Researcher: The target is a DUF2059 domain-containing protein from bacterial candidate phyla. Its site is mostly helical, mixing hydrophobic and charged side chains. The binder is a nanobody, and numbering is sequential along each chain.

Target: MDIDYSKIEAELVEELALAGLPQPKREELLGKMLEALLKRIFMDTMERLGEKGMTEYESLIETEPSEAAVGKFLEEHIPNYGAFVQDIVDQFKKDIKAVAA

Starting binder: EVQLVESGGGLVQAGGSLRLSCAASGFTSSNDLFTWYRQAPGKEREWVAAIVSAAFIDYADSVKGRFTISRDNSKNTVYLQMNSLKPEDTAVYYCNVDLDFLSPDSEEYWGQGTQVTVSS

Folding the sequences together gives this model.
Amino acid sequence: MDIDYSKIEAELVEELALAGLPQPKREELLGKMLEALLKRIFMDTMERLGEKGMTEYESLIETEPSEAAVGKFLEEHIPNYGAFVQDIVDQFKKDIKAVAA
Amino acid sequence: EVQLVESGGGLVQAGGSLRLSCAASGFTSSNDLFTWYRQAPGKEREWVAAIVSAAFIDYADSVKGRFTISRDNSKNTVYLQMNSLKPEDTAVYYCNVDLDFLSPDSEEYWGQGTQVTVSS
Repeated sequence: MDIDYSKIEAELVEELALAGLPQPKREELLGKMLEALLKRIFMDTMERLGEKGMTEYESLIETEPSEAAVGKFLEEHIPNYGAFVQDIVDQFKKDIKAVAA
Repeated sequence: EVQLVESGGGLVQAGGSLRLSCAASGFTSSNDLFTWYRQAPGKEREWVAAIVSAAFIDYADSVKGRFTISRDNSKNTVYLQMNSLKPEDTAVYYCNVDLDFLSPDSEEYWGQGTQVTVSS
């Protein structure tokens, strides 16, 4: 599962008018936003998997699986996982803009 | 006591590879966000890559396709495989953890860093 973080970064810079900030401050904020997004995607994915799905996920992770194997697991449990993640990204951007206003 | 110890840095020629390790101790692992940062001389600290688990990974544009972050939960260790190294990758690399980020008790910790030097 590949999220285009470069596109998300560009959208955040434009939508939040970050280009006017000194480069060190802009990079700091973008890093924190991307960390928060990654946490949000993980939390919402675990919530969608539910208690049983989370248990199966934890068992899978203990086998030290490839990124592809985890992606397959997620797609099997959450059909059209890419669209699910895109909805999270869209909501995250809305939440960030609301706080910045 | 929570500790992060980076290792694996060194001197390498451009085009070469290095693998950094961040060994974490002093806590029970549970929903941790590990992040690699780097700081070159005279520059601000730069975010490089982050991982929660194998499918929950993100990279800075400048390293995407060249660096791979991974995690060994049994050893509580995070790795950064750095391939196709360039002189601009020269920096001290720092490991950071946002420990148990789903808990209200979450805390952030830093390692002391490991030097990576890429010669032309």

Modeller: Every structure and outcome here comes from a computed prediction, with nothing measured in a lab.

Researcher: The first trial puts lysine in place of Ala54, in the binder's CDR2. The alanine only grazes target Pro65, Ser66, Glu67 and Val70. What happens?

Modeller: The prediction is essentially unchanged, so the starting design remains the baseline. Lysine meets target Pro65 and forms a salt bridge with Glu64, perhaps too exposed to add much.

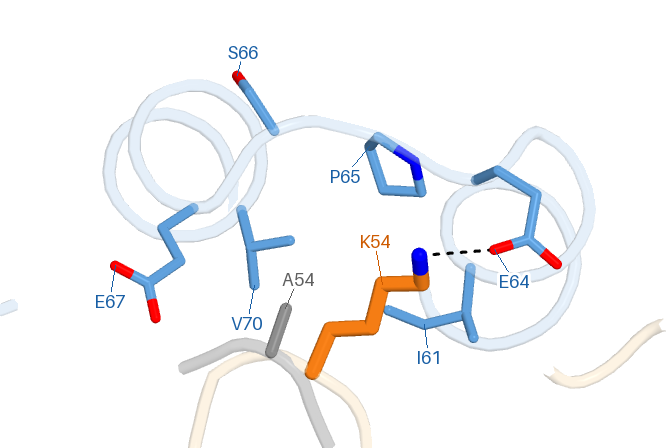
Lysine (orange) in place of Ala54 (gray), with target residues in blue, including Glu64 and Pro65. Each close-up shows one of several predicted models, with close polar atoms joined by dashes; the discussion ignores those that don't recur across predictions.

Researcher: What about methionine in place of Ala55 with threonine in place of Phe56? The alanine touches target Val70, and the phenylalanine sits among target Ile41, Phe42, Thr45, Tyr57 and Leu74.

Modeller: That pair comes out far behind in the prediction, with no reliable placement of the binder. Losing the ring may matter, but the two effects can't be separated.

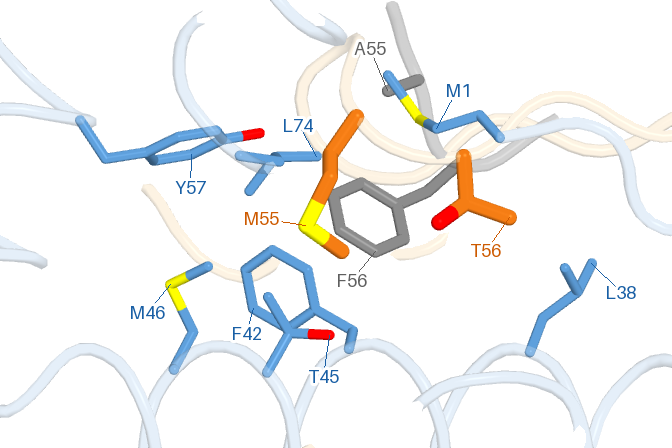
Methionine and threonine in place of Ala55 and Phe56, with target Phe42, Tyr57 and Leu74.

Researcher: And tryptophan alone in place of Phe56, in that same pocket?

Modeller: It is a predicted loss, and the binding geometry is again uncertain. The pocket may be too tight for a double ring.

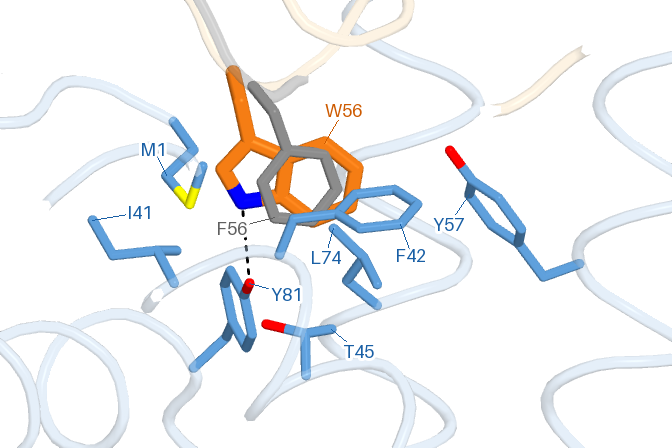
Tryptophan in place of Phe56, with target Ile41, Phe42 and Tyr57.

Researcher: How does valine fare in place of Ala54, with its glancing contacts around target Glu67?

Modeller: It comes out ahead in the prediction and becomes the baseline. Valine rests against target Glu67 and Val70, probably filling space that alanine leaves open.

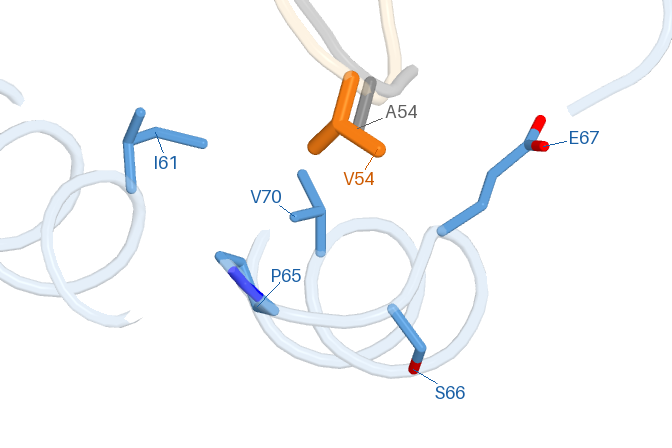
Valine in place of Ala54, with target Glu67 and Val70.

Researcher: From there, what about threonine in place of Val54, against those two residues?

Modeller: That is predicted to destabilize the complex. Threonine touches target Ile61 instead. Its shape resembles valine's, so the hydroxyl probably suits this spot less than a methyl does.

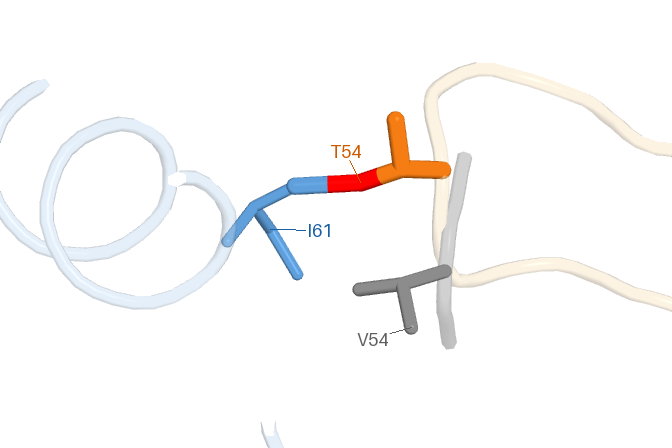
Threonine in place of Val54, with target Ile61 and the old binder overlaid on the new pose.

Researcher: In CDR3, Asp98 forms a salt bridge with target Lys39. What does glutamate do in its place?

Modeller: The two come out about level. The salt bridge persists, suggesting that either length of acid can reach.

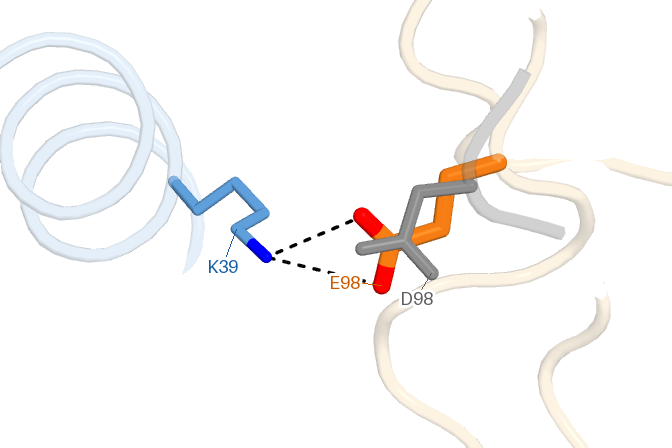
Glutamate in place of Asp98, with target Lys39.

Researcher: And valine in place of Ala55, next to target Val70?

Modeller: There is no clear predicted change, so alanine stays. Valine adds target Glu67, while binder Phe56 trades target Tyr57 for Leu38. Such shifts may cancel out.

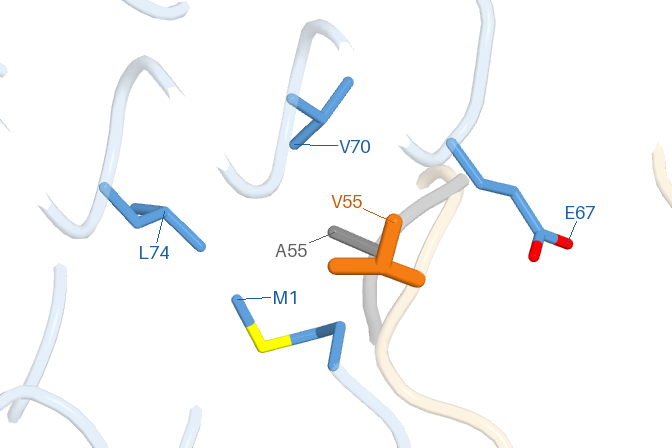
Valine in place of Ala55, with target Glu67 and Val70.

Researcher: What about tyrosine in place of Ala55, at that same Val70 contact?

Modeller: It brings a predicted gain and joins Val54 in the baseline. Tyrosine spans target Met1, Glu67, Val70, Gly71, Leu74 and Tyr81. Glycine's lack of a side chain probably lets the ring lie close to the helix.

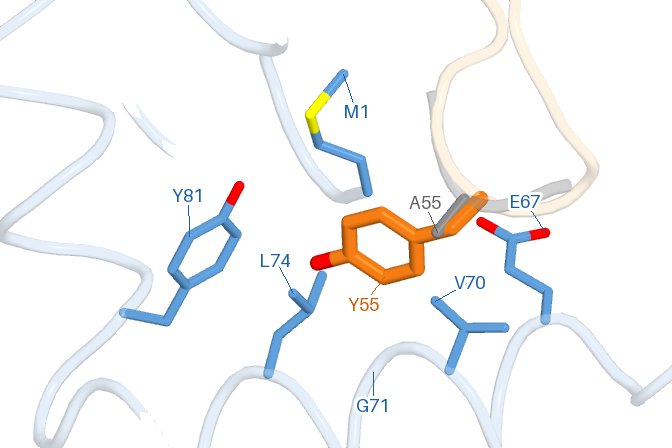
Tyrosine in place of Ala55, with target Val70, Gly71 and Tyr81.

Researcher: The next trial has phenylalanine in place of both Tyr55, on that patch, and Ser53, which hydrogen-bonds to target Tyr57. How does it go?

Modeller: The predicted loss is large, and no dependable pose emerges. Two hydroxyls disappear and bulk is added, so either replacement could contribute.

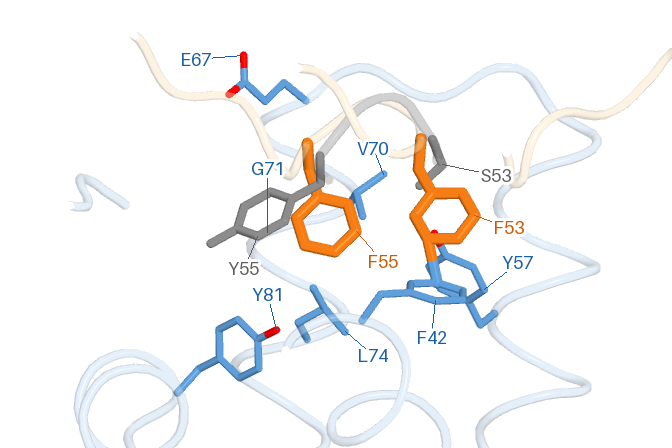
Phenylalanines in place of Ser53 and Tyr55, with target Tyr57, Val70 and Tyr81.

Researcher: What of tyrosine in place of Phe101, which lies against target Lys39 and Phe42?

Modeller: It comes out behind in the prediction. The ring keeps only Lys39, and binder Leu102 also loses target Phe42. The hydroxyl may unsettle this hydrophobic cluster.

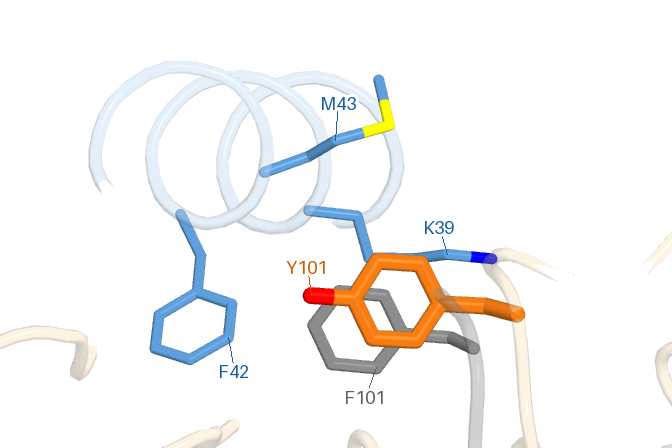
Tyrosine in place of Phe101, with target Lys39, Phe42 and Met43.

Researcher: And tyrosine in place of Leu102, which touches target Phe42 and Met43?

Modeller: This is also a predicted loss. Only Met43 stays in contact, so a rigid ring seems to fit less well than an aliphatic chain.

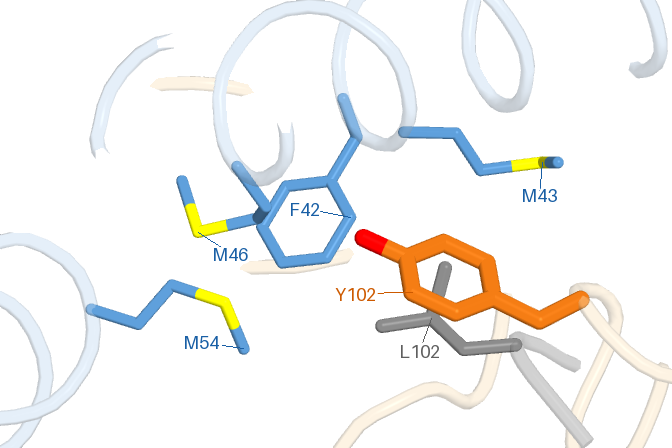
Tyrosine in place of Leu102, with target Phe42 and Met43.

Researcher: How about leucine in place of Tyr55, on the broad patch around target Gly71?

Modeller: Leucine is predicted to destabilize the complex. It reaches just target Glu67 and Val70, probably covering too little surface.

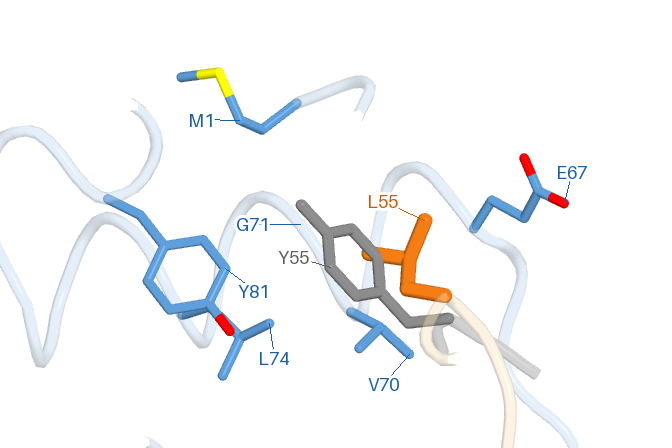
Leucine in place of Tyr55, with target Glu67, Val70 and Gly71.

Researcher: And phenylalanine alone in place of Tyr55, on the same patch?

Modeller: It falls far behind in the prediction. The ring keeps every partner except target Tyr81, while binder Phe56 loses target Leu74 and binder Thr35 loses a hydrogen bond to target Glu35. The hydroxyl appears important, though the contacts don't explain why leucine costs less.

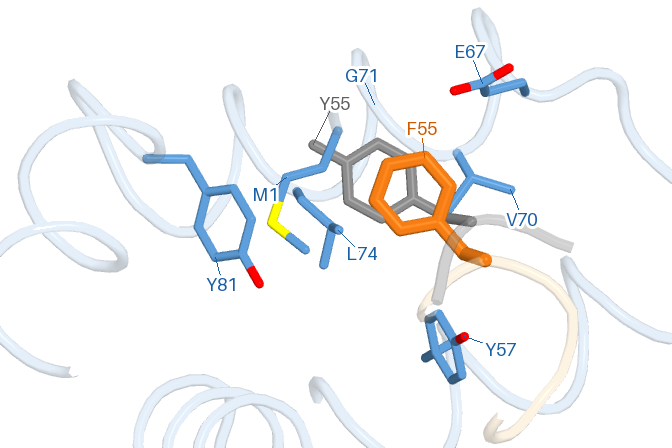
Phenylalanine in place of Tyr55, with target Gly71, Leu74 and Tyr81.

Researcher: Take isoleucine in place of Ser53, the partner of target Tyr57, with aspartate in place of Phe101, beside target Lys39 and Phe42. What follows?

Modeller: A large predicted loss. Isoleucine meets target Ile61, aspartate finds no lasting partner, and binder Tyr55 and Phe56 both shed contacts. The missing hydrogen bond and the missing ring are both plausible causes.

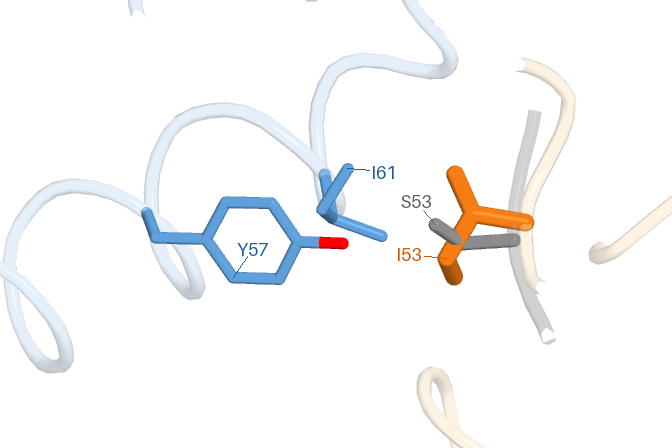
Isoleucine in place of Ser53, with target Tyr57 and Ile61.

Researcher: What about leucine in place of Val54, which now rests on target Glu67?

Modeller: It is predicted to destabilize the complex severely. Leucine turns to target Ile61, and binder Tyr55 loses target Met1 and Tyr81. Since lysine is tolerated in the starting design, the cause may be shape and disturbance of Tyr55 more than size alone.

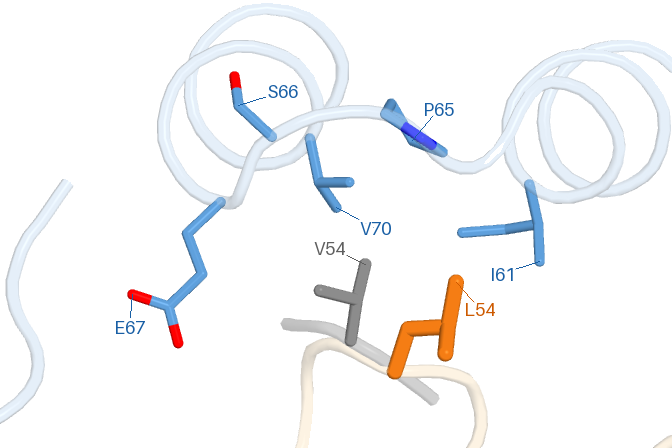
Leucine in place of Val54, with target Ile61 and Glu67.

Researcher: And leucine in place of Ala50 with glycine in place of Ile51? Both old residues just brush target Leu38.

Modeller: Together they come out behind in the prediction. Leucine settles against Leu38, and glycine has no stable contact. Binder Tyr55 and Phe56 gain contacts near the target's N-terminus, but binder Thr35 and Tyr37 lose hydrogen bonds to target Glu35. Added bulk or a looser backbone may shift the binder.

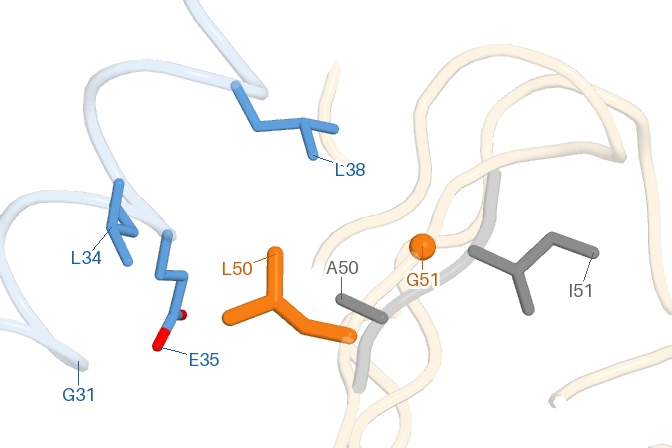
Leucine and glycine in place of Ala50 and Ile51, with target Glu35 and Leu38.

Researcher: What does asparagine do in place of Phe56, in the pocket lined by target Ile41, Phe42 and Leu74?

Modeller: It gives a large predicted loss. Asparagine hydrogen-bonds to target Tyr5 and the Leu38 backbone but leaves the pocket, and binder Tyr55 loses target Gly71 and Tyr81. The new bonds apparently can't make up for a buried ring.

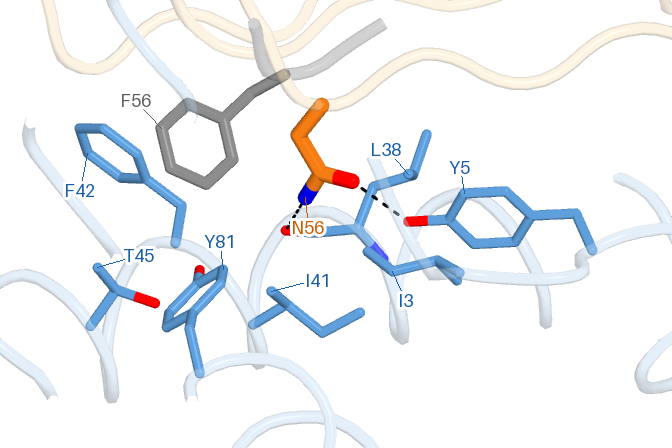
Asparagine in place of Phe56, with target Tyr5, Leu38 and Phe42.

Researcher: How about valine in place of Asp58, which touches target Tyr5, with methionine in place of Leu102, against target Phe42 and Met43?

Modeller: The pair is predicted to stabilize the complex, and both enter the baseline. Valine contacts target Tyr5, Leu34 and Leu38, methionine keeps leucine's partners, and binder Tyr55 gains a hydrogen bond to the backbone of target Met1. A nonpolar side chain plausibly suits those target leucines better than a charge, but neither replacement is tested alone.

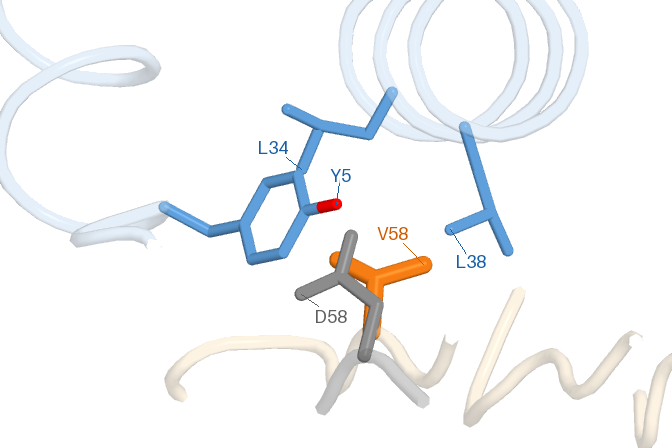
Valine in place of Asp58, with target Tyr5, Leu34 and Leu38.

Researcher: Which design is best overall?

Modeller: The one carrying Val54, Tyr55, Val58 and Met102. It comes out far ahead of the start in the prediction, with a confidently modelled interface.

Final binder: EVQLVESGGGLVQAGGSLRLSCAASGFTSSNDLFTWYRQAPGKEREWVAAIVSVYFIVYADSVKGRFTISRDNSKNTVYLQMNSLKPEDTAVYYCNVDLDFMSPDSEEYWGQGTQVTVSS

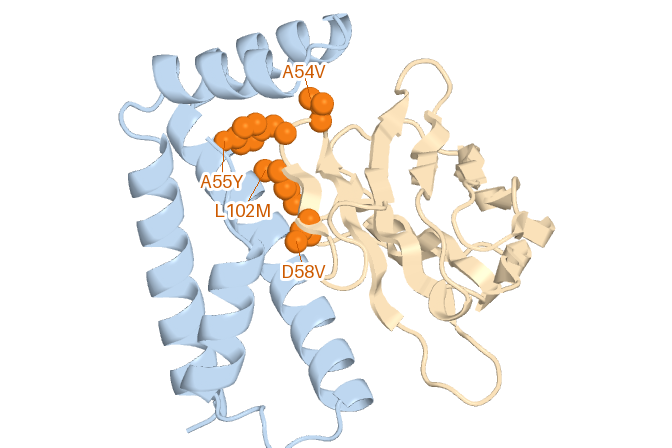
The final complex, with the target pale blue, the binder pale orange and the changed side chains as orange spheres.

Researcher: So what does this target want from a binder?

Modeller: The predictions favor a largely hydrophobic interface centered on CDR2. Binder Phe56 fills the pocket by target Phe42 and Leu74, and binder Tyr55, hydroxyl included, covers the patch around target Gly71. Beside them, position 54 does best with compact, nonpolar valine. In CDR3, phenylalanine at 101 and leucine or methionine at 102 suit target Phe42 and Met43. Valine at 58 is favored, at least alongside Met102.

The best design also keeps polar links from binder Ser53, Tyr37 and Asp98 to target Tyr57, Glu35 and Lys39 respectively, and either acid serves at 98.

The predictions argue against tryptophan or asparagine at binder position 56, leucine or phenylalanine at 55, threonine or leucine at 54, and tyrosine at 101 or 102. Bulky residues at 53, and leucine at 50 with glycine at 51, also look risky, though that evidence comes only from paired replacements.